Designing a helical minibinder against ribosomal protein uL6

Our target is uL6, a protein of the large ribosomal subunit, and our binder is a small helical protein of 94 residues. Nobody has measured any of this binding: the structures and the verdicts alike are computed predictions.

Target sequence: MSRVGKKLLEIPSDVTVTLNDNNTVAVKGPKGELTRTFHPDMEIKVEDNVLTVARPSDQKEHRALHGTTRSLLGNMVEGVSKGFERGLELVGVGYRASKSGNKLVLNVGYSHPVEIVPEEGIEIEVPSQTKVVVKGTDKERVGAIAANIRAVRSPEPYKGKGIRYEGEVVRRKEGKSAK

Starting binder sequence: RRRYGDGTVSEEEFRRLWRELEDLLRNARGRPREEVRAEARRLAERRLGGSREMLEDVLTSVEATLNMIFEEDPEEELRMFREDMEEVLELMRQ

Predicted structure:
Amino acid sequence: MSRVGKKLLEIPSDVTVTLNDNNTVAVKGPKGELTRTFHPDMEIKVEDNVLTVARPSDQKEHRALHGTTRSLLGNMVEGVSKGFERGLELVGVGYRASKSGNKLVLNVGYSHPVEIVPEEGIEIEVPSQTKVVVKGTDKERVGAIAANIRAVRSPEPYKGKGIRYEGEVVRRKEGKSAK
Amino acid sequence: RRRYGDGTVSEEEFRRLWRELEDLLRNARGRPREEVRAEARRLAERRLGGSREMLEDVLTSVEATLNMIFEEDPEEELRMFREDMEEVLELMRQ
């Protein structure tokens, strides 16, 4: 596989990348800072505002690690620069999202509210009682928190009541035996 | 598949239930939550009896309101309850 030019991540001017011992990379930008240690076989360099990853061989394992390492570094750069977010919506009469202080509060058909306290690096916004937006610098953490919110009351297949990702297509039961 | 409400509850009857539930919820502070919940269920079952989906939706909204009204701003919680009841009315008209 060619590696010239296109394995490259341009580092935005508002982002600083620091290479530390043990293949540990710190990425700092306007949205925050992320640190991660990568597989020691992957060679990570910063030259002329470009972040590159090289593999020691074309073996299957090294090709997989190379792709993963480059993807994760790209997410770190984007996360501290622009940030990541995931939107959710609540569907159903009486299904509500609100905030109490910094907590997300979900009323989705249980006899008690479900409270979710945002982790460090995560911000949860509630633009309306049916909309929730999870924001953060770490793409995986944003996705995990959004998935946890959805899992509180997953969409049911008939009327779609529940919590779904914004834009999610909920498969409805069809055919004549649907009731 | 049952249509929403199936025509067994008039809009006037629903608005009467809505008023009763809103008054109950407005005065919920100072009463045990379980007493308020039981009264709300009794009122809703009496007026919505055979309309299972409609009953479930109304009671879900009551529960959401009761979960929060003891701890939060009661006027905000009642506003959300009213929005839910408007949604029920809209569904009845379809």
């Amino acid at each position: 596989m060619s590696r010239v030019g296109k394995k490259l991540l341009e580092i935005p001017s508002d982002v600083t990348v620091t290479l530390n011992d043990n293949n540990t990379v710190a990425v700092k930008g306007p949205k925050g800072e992320l640190t991660r240690t990568f597989h020691p076989d992957m060679e990570i360099k910063v030259e002329d505002n470009v972040l590159t990853v090289a593999r020691p061989s074309d073996q299957k394992e090294h090709r997989a690690l190379h792709g993963t390492t480059r993807s994760l570094l790209g997410n770190m750069v984007e996360g501290v620069s622009k940030g990541f977010e995931r939107g959710l919506e609540l569907v159903g009469v009486g299904y509500r999202a609100s905030k109490s202080g910094n907590k997300l509060v979900l009323n989705v058909g249980y006899s008690h509210p479900v409270e979710i306290v945002p982790e460090e690096g995560i911000e949860i916004e509630v633009p309306s009682q049916t909309k929730v937006v999870v924001k953060g610098t770490d793409k995986e953490r944003v996705g995990a928190i959004a998935a946890n919110i959805r899992a509180v009351r997953s969409p049911e297949p008939y009327k779609g009541k529940g919590i779904r990702y914004e834009g999610e297509v909920v498969r409805r039961k069809e055919g004549k035996s649907a009731k | 598949r049952r249509r929403y409400g199936d025509g067994t509850v008039s809009e006037e009857e629903f608005r009467r239930l809505w008023r009763e539930l809103e008054d109950l919820l407005r005065n919920a502070r100072g009463r045990p939550r379980e007493e308020v919940r039981a009264e709300a269920r009794r009122l809703a079952e009496r007026r919505l009896g055979g309309s299972r989906e409609m009953l479930e939706d109304v009671l879900t909204s009551v529960e959401a309101t009761l979960n929060m009204i003891f701890e939060e701003d009661p006027e905000e919680e009642l506003r959300m309850f009213r929005e839910d009841m408007e949604e029920v009315l809209e569904l009845m008209r379809q």

Let's look at how the starting design is predicted to sit. Helix 3 does most of the work. Its Glu53 and Asp57 form salt bridges with the target's Lys159 and Lys161. Further along, Thr60 packs against target Gly94 and Tyr95, Ala64 against Arg96 and Asn107, and Met68 against Val105, Asn107 and Pro113. Binder Asn67 hydrogen-bonds to target Asn107 and to the backbone of Tyr110. Helix 4 lies alongside, where Glu77 and Asp84 both make salt bridges with target Arg96, and Met80 packs on Arg96 and Gln129. So this is a basic surface with some greasy and polar patches, met by a largely acidic binder. Each round makes one or more changes to the best design so far, which I'll call the template.

We begin with three changes together: Ala64→Arg on helix 3, and Glu83→Ala and Glu87→Phe on helix 4. The set is predicted to be highly damaging, so the template stays. Ala64 was a small contact against target Arg96 and Asn107, and Glu87 packed on Val93. With the changes, the model no longer places the binder with confidence. One plausible factor is charge, since a new arginine would face target Arg96, but the three changes can't be separated.

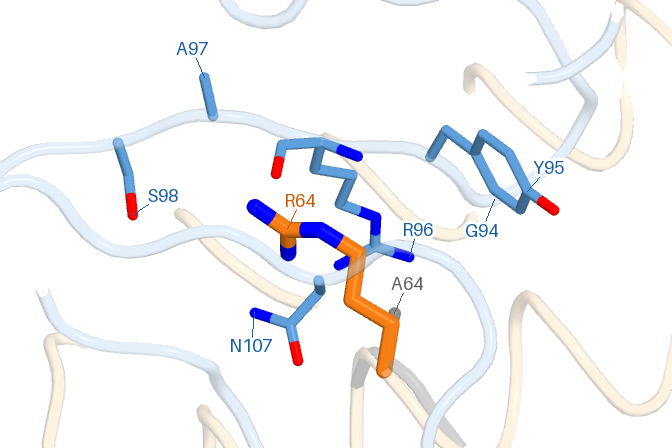
Ala64→Arg laid onto the earlier design's pose, with the old side chain gray, the new one orange and target residues including Arg96 and Asn107 blue. Each close-up shows one of several predicted models, with close polar atoms joined by dashes; a bond that most other predictions lack is treated as absent in the text.

Next, a single change on helix 4: Asp84→Glu. The calculation strongly disfavors it, and we keep the template. Asp84 packs on target Val93 and pairs with Arg96. Glutamate carries the same negative charge, yet the binder loses its confident placement. The extra length is the likely problem, which would mean that charge alone does not satisfy this spot.

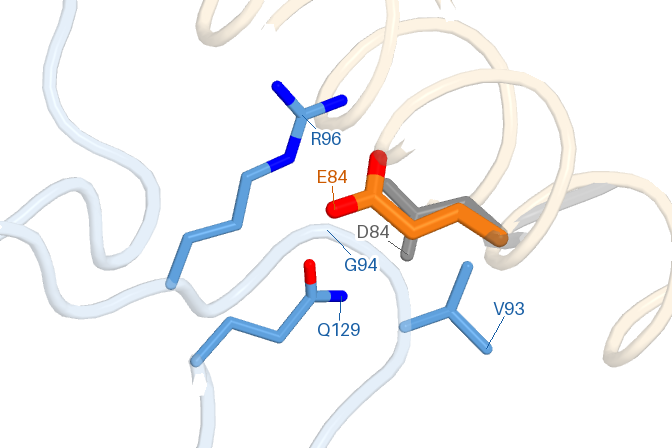
Asp84→Glu laid onto the earlier design's pose, near the target's Val93 and Arg96.

Now two changes on helix 3, Asp57→Asn and Asn67→Tyr. Together they are predicted to be deleterious, and neither is kept. The binder moves to a different place on the target, where Asn57 hydrogen-bonds to target Lys60 and Tyr67 packs against target Gly67, Thr68 and Ser71. Gone are the Asp57 salt bridge to Lys161 and the hydrogen bonds Asn67 made. Asparagine has no charge to offer a lysine, which may be part of the story.

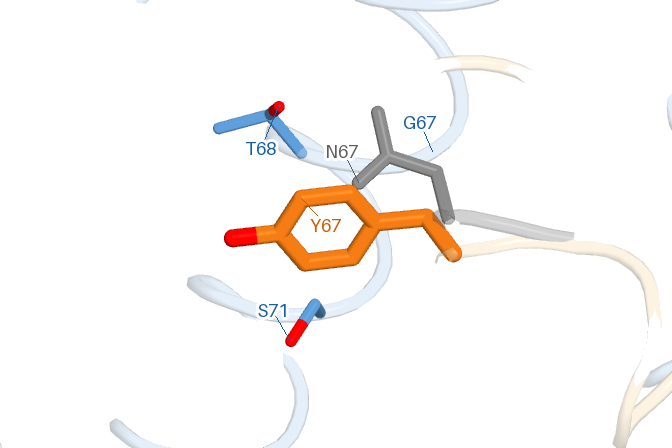
Asn67→Tyr, with the old binder laid onto the new pose, near the target's Gly67, Thr68 and Ser71.

The following round pairs Glu72→Arg, in a loop, with Phe81→Ile on helix 4. This pair is predicted to be severely damaging, and the template is unchanged. Before the changes, Glu72 only grazed target Ser100 and Phe81 only grazed Arg96. Afterwards there is no trustworthy placement to read. Contacts that light don't explain so large a drop.

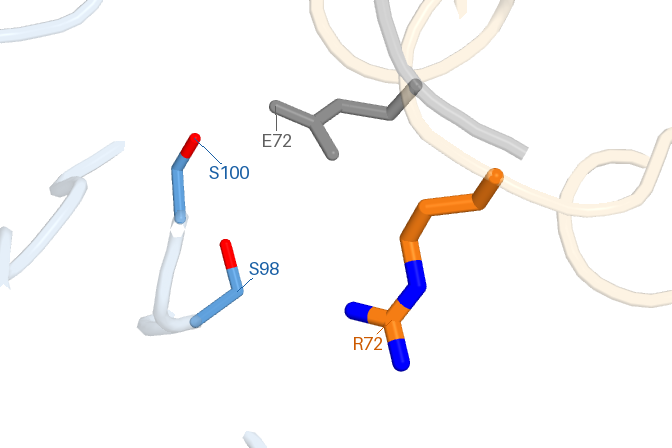
Glu72→Arg near the target's Ser98 and Ser100.

We turn to Thr60→Asn on helix 3 together with Glu87→Lys on helix 4. The pair is favored by the calculation, and both changes carry forward into the template. Oddly, the contacts look looser. Thr60 had packed on target Gly94 and Tyr95, while Asn60 touches that loop only lightly; Lys87 does no more than brush Val93 and Thr130, and Met68 gives up its packing on Asn107. The contacts, then, do not account for the gain, and we can't say which change earns it.

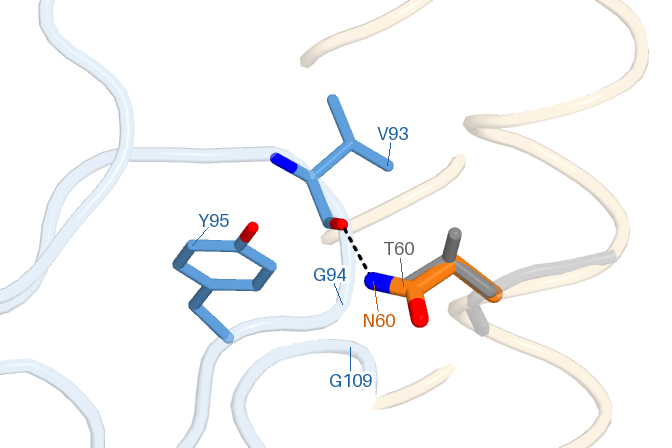
Thr60→Asn near the target's Val93, Gly94, Tyr95 and Gly109.

Three changes come next: Asp57→Gln and Glu63→Asp on helix 3, with Phe81→Met on helix 4. As a set they are predicted to be strongly deleterious, and the template stands. Asp57 had been packing on target Val93 and pairing with Lys161, and Glu63 had been packing on Ser111. The model now gives no dependable position for the binder. Glutamine is neutral and cannot form the salt bridge to Lys161, a reasonable suspect among three.

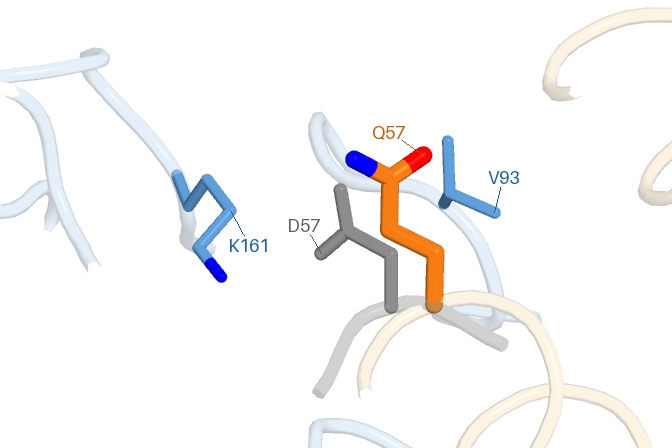
Asp57→Gln near the target's Val93 and Lys161.

Here is a lone change on helix 4, Met80→Leu. It is predicted to be advantageous, and Leu80 joins the template. Both side chains pack on target Arg96 and Gln129, so one greasy residue replaces another. Elsewhere, Asn67 regains a hydrogen bond to the backbone of Tyr110 and Met68 again packs on Asn107, while Ser61 loses its hydrogen bond to Arg96. Perhaps leucine's shape suits the spot a little better, though the direct contacts barely differ.

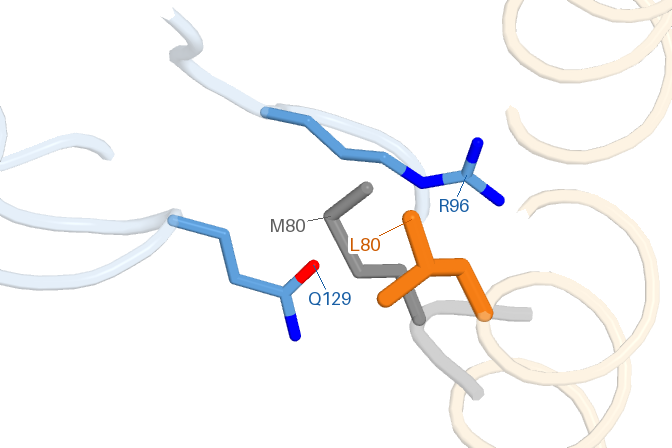
Met80→Leu near the target's Arg96 and Gln129.

Back on helix 3, we try Ala64→Met by itself. The calculation disfavors it heavily, so alanine remains. Ala64 nestles against target Arg96 and Asn107; with methionine, the binder's placement becomes uncertain. Size is the simplest inference: methionine is much larger, and the surroundings as they stand may not make room for it.

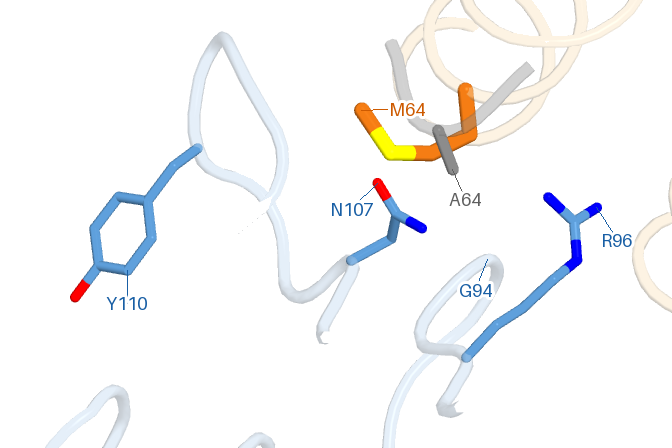
Ala64→Met near the target's Gly94, Arg96, Asn107 and Tyr110.

The next pair is Arg37→Ser on helix 2 and Asp57→Trp on helix 3. Predicted to be very damaging, it leaves the template as it was. Arg37 had only a slight contact with target Ser111, whereas Asp57 packed on Val93 and held a salt bridge to Lys161. No reliable pose survives. Tryptophan is bulky and uncharged, so it cannot replace that bridge, but Arg37 changed too.

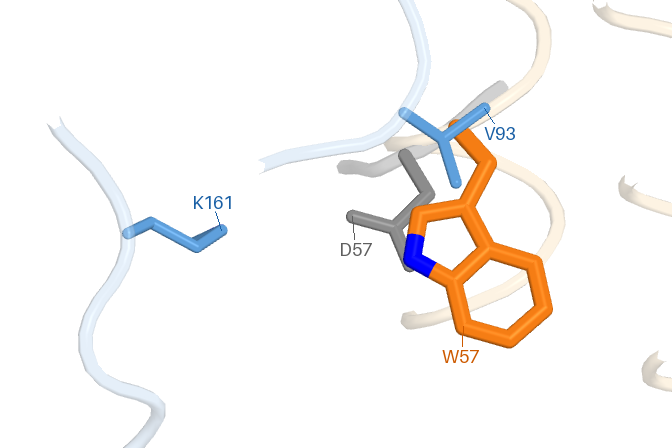
Asp57→Trp near the target's Val93 and Lys161.

Now Asp57→Leu and Asn60→Leu on helix 3, plus Phe81→Asp on helix 4. The trio is predicted to be severely deleterious and is dropped. Asp57 again gives up its charge opposite target Lys161, and Asn60 gives up its light touch on the loop around Gly94 and Tyr95. The binder is no longer placed with confidence. Leucine cannot pair with a lysine, which may contribute, though the round does not isolate it.

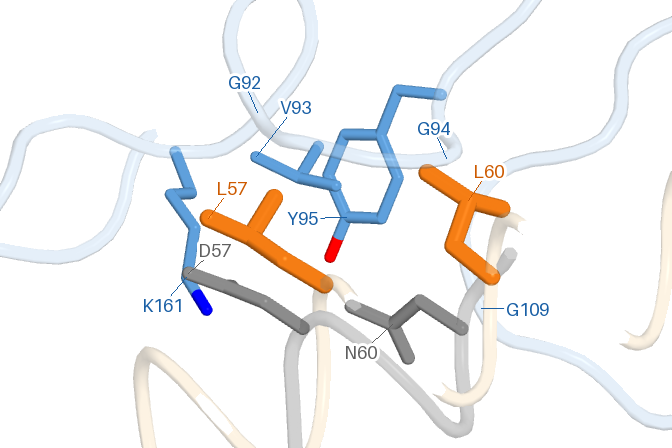
Asn60→Leu and Asp57→Leu laid onto the earlier design's pose, near target residues including Val93, Tyr95 and Lys161.

Position 60 gets a round of its own with Asn60→Ile. The change is strongly disfavored by the calculation, and asparagine stays. This time the pose can be read, and it is instructive: Ile60 packs more fully on target Gly94, Tyr95 and Gly109 than asparagine did. Meanwhile Asn67 loses its hydrogen bond to the Tyr110 backbone. More packing is evidently not enough, and isoleucine's lack of any polar group may count against it here.

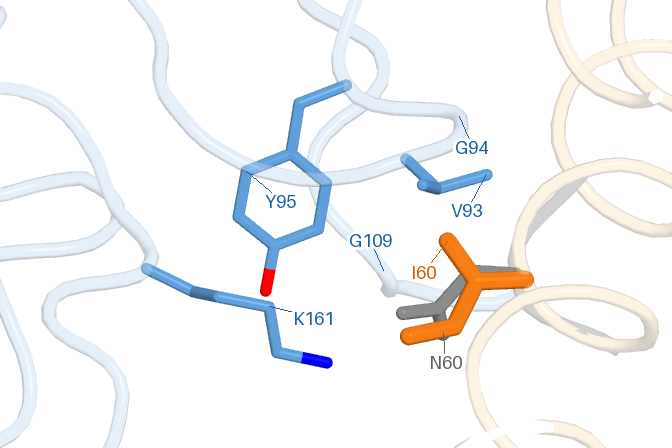
Asn60→Ile near target residues including Gly94, Tyr95 and Gly109.

We then combine Asn67→Lys on helix 3 with Glu77→Phe on helix 4. The combination is predicted to be highly damaging, and the template holds. The binder shifts. Lys67 merely skims target Asn107, where asparagine had hydrogen-bonded, and Phe77 finds no steady partner in place of the salt bridge to Arg96. Glu53 and Glu63 lose their packing too, despite new contacts around target Gly94. Swapping an acid for a neutral ring beside an arginine is a likely cost, as one of two suspects.

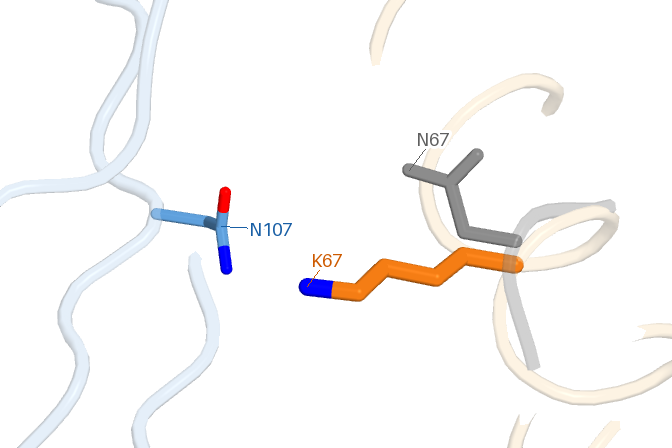
Asn67→Lys, with the old binder laid onto the new pose, near the target's Asn107.

A small change follows on helix 3, Glu56→Asp. It is predicted to be neutral, and glutamate is retained. In the template, Glu56 makes a salt bridge with target Lys161; the shorter Asp56 has no lasting contact. Asp57 still pairs with the same lysine, which may be why the loss costs so little.

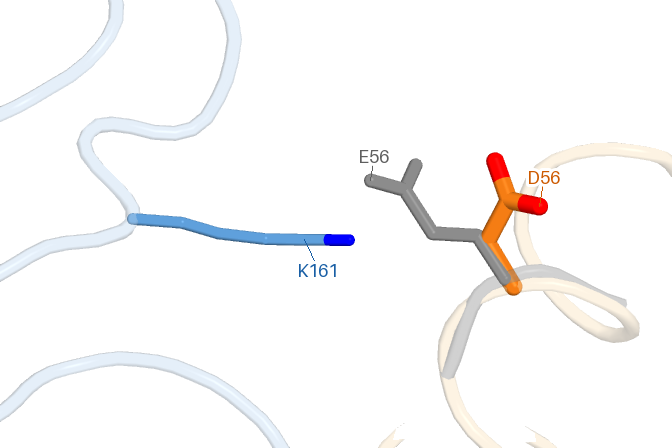
Glu56→Asp near the target's Lys161.

Out in the binder's first loop, we test Arg3→Leu. It is predicted to be tolerated, with no real difference, and the template keeps its arginine. Arg3 hardly met target Ser177, and Leu3 has no firm contact at all. With so little there to lose, an even result is unsurprising.

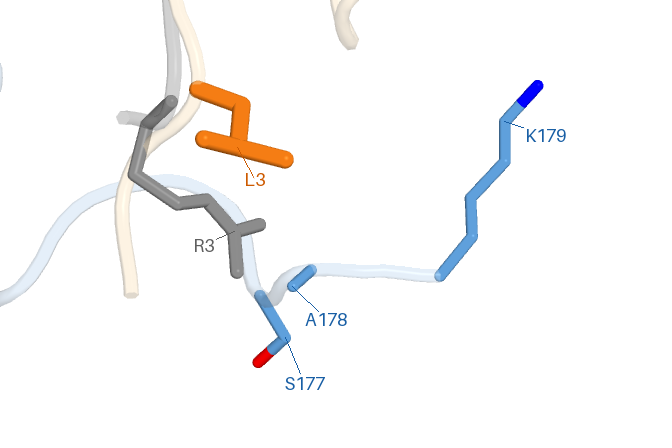
Arg3→Leu near the target's Ser177, Ala178 and Lys179.

Two changes on helix 4 come now, Glu77→Asp and Glu83→Asn. They are together predicted to be strongly deleterious, and we set them aside. Asp77 keeps the charge but only lightly touches target Arg96, so the salt bridge is gone. Asn67 also loses its bond to the Tyr110 backbone, and Met68 its packing on Val105 and Asn107. The shorter acid may reach Arg96 less well, though that alone may not explain the size of the drop.

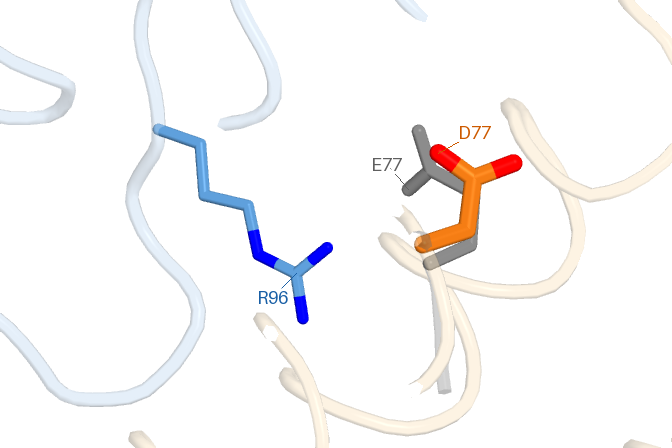
Glu77→Asp near the target's Arg96.

This round brings Asn60→Thr and Ala64→Met on helix 3 together with Glu72→Arg in the loop. The set is predicted to be beneficial, and all three enter the template. Thr60, the starting residue restored, packs on target Tyr95. Met64 now packs on Gly94, Asn107, Val108 and Gly109, and its backbone hydrogen-bonds to Asn107. Arg72 hydrogen-bonds to Ser98, and binder Arg33 gains a bond to the Ser111 backbone. In exchange, Glu77 loses its salt bridge to Arg96. The broader greasy contact from Met64 is a plausible help, but it failed alone, so the credit belongs to the set.

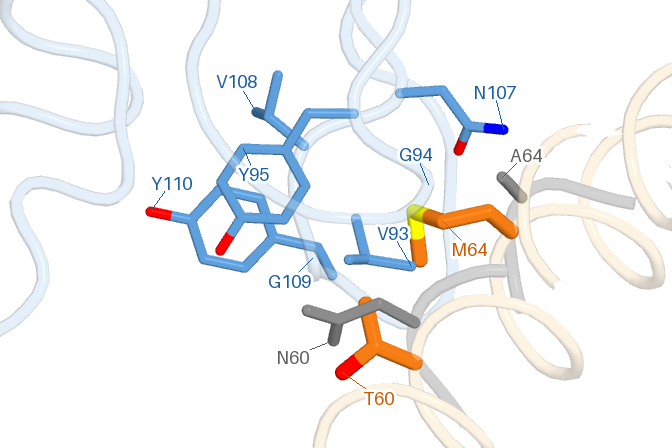
Ala64→Met and Asn60→Thr near target residues including Gly94, Tyr95, Asn107 and Gly109.

We go on to Ser61→Tyr and Asn67→Thr, both on helix 3. The calculation disfavors the pair by a wide margin, and neither is adopted. Ser61 had only a faint contact with target Val93, but Asn67 was hydrogen-bonding to Asn107 and to the backbone of Tyr110 and His112. The binder's position is now unclear. Threonine lacks asparagine's amide, which may matter, while the much bulkier Tyr61 is an equally fair suspect.

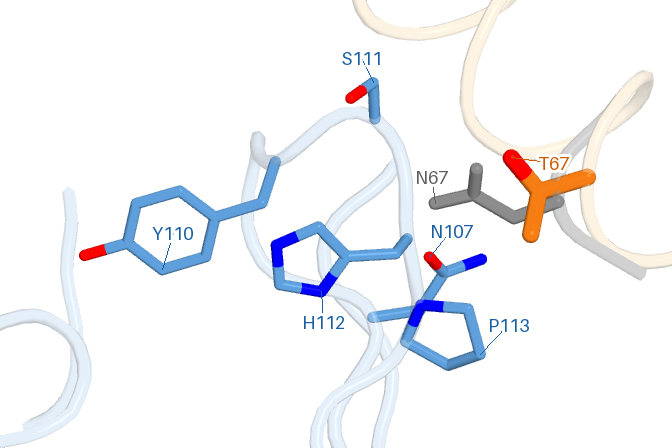
Asn67→Thr laid onto the earlier design's pose, near the target's Asn107, Tyr110, Ser111, His112 and Pro113.

The best design overall is therefore the one with Thr60, Met64 and Arg72 added to the earlier Leu80 and Lys87. It is predicted to be far better than the starting design, with a confidently modelled interface.

Final binder sequence: RRRYGDGTVSEEEFRRLWRELEDLLRNARGRPREEVRAEARRLAERRLGGSREMLEDVLTSVEMTLNMIFERDPEEELRLFREDMEKVLELMRQ

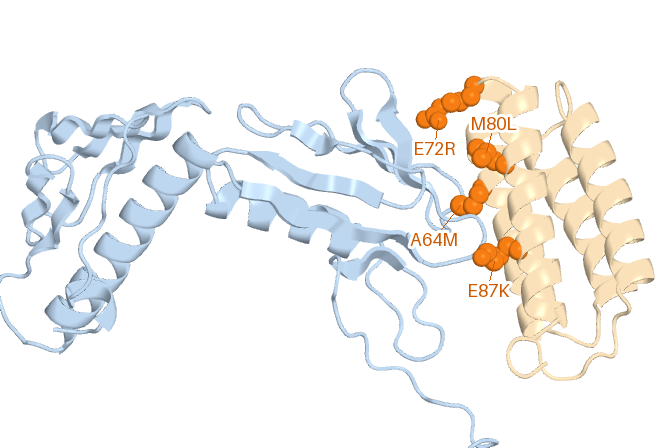
The whole final complex, with the target pale blue, the binder pale orange and the side chains that differ from the start as orange spheres.

So what does this target want from a binder? The predictions favor acids against its basic residues, placed with care. Keep aspartate at 57, facing Lys161: every replacement tried there fails, though always in company. Keep aspartate at 84, facing Arg96, where even glutamate fails on its own. The salt bridge from Glu77 is less clear-cut, because changes there fail in company, yet the best design does without the bridge.

Keep asparagine at 67 for its hydrogen bonds; tyrosine, lysine and threonine all fail there, again alongside other changes. At 60, choose a small polar residue, threonine or asparagine, and avoid isoleucine. At 80, choose a greasy side chain, with leucine preferred to methionine. Methionine at 64 suits the final setting but not the earlier one, so test it with its neighbors. Arginine at 72 likewise depends on its company. Leave Phe81 alone for now, since each round that changes it fails, though never by itself. Positions 3 and 56 appear to have freedom, at least for the changes tried. Above all, don't judge a change by added packing alone: Ile60 gains contact and still loses.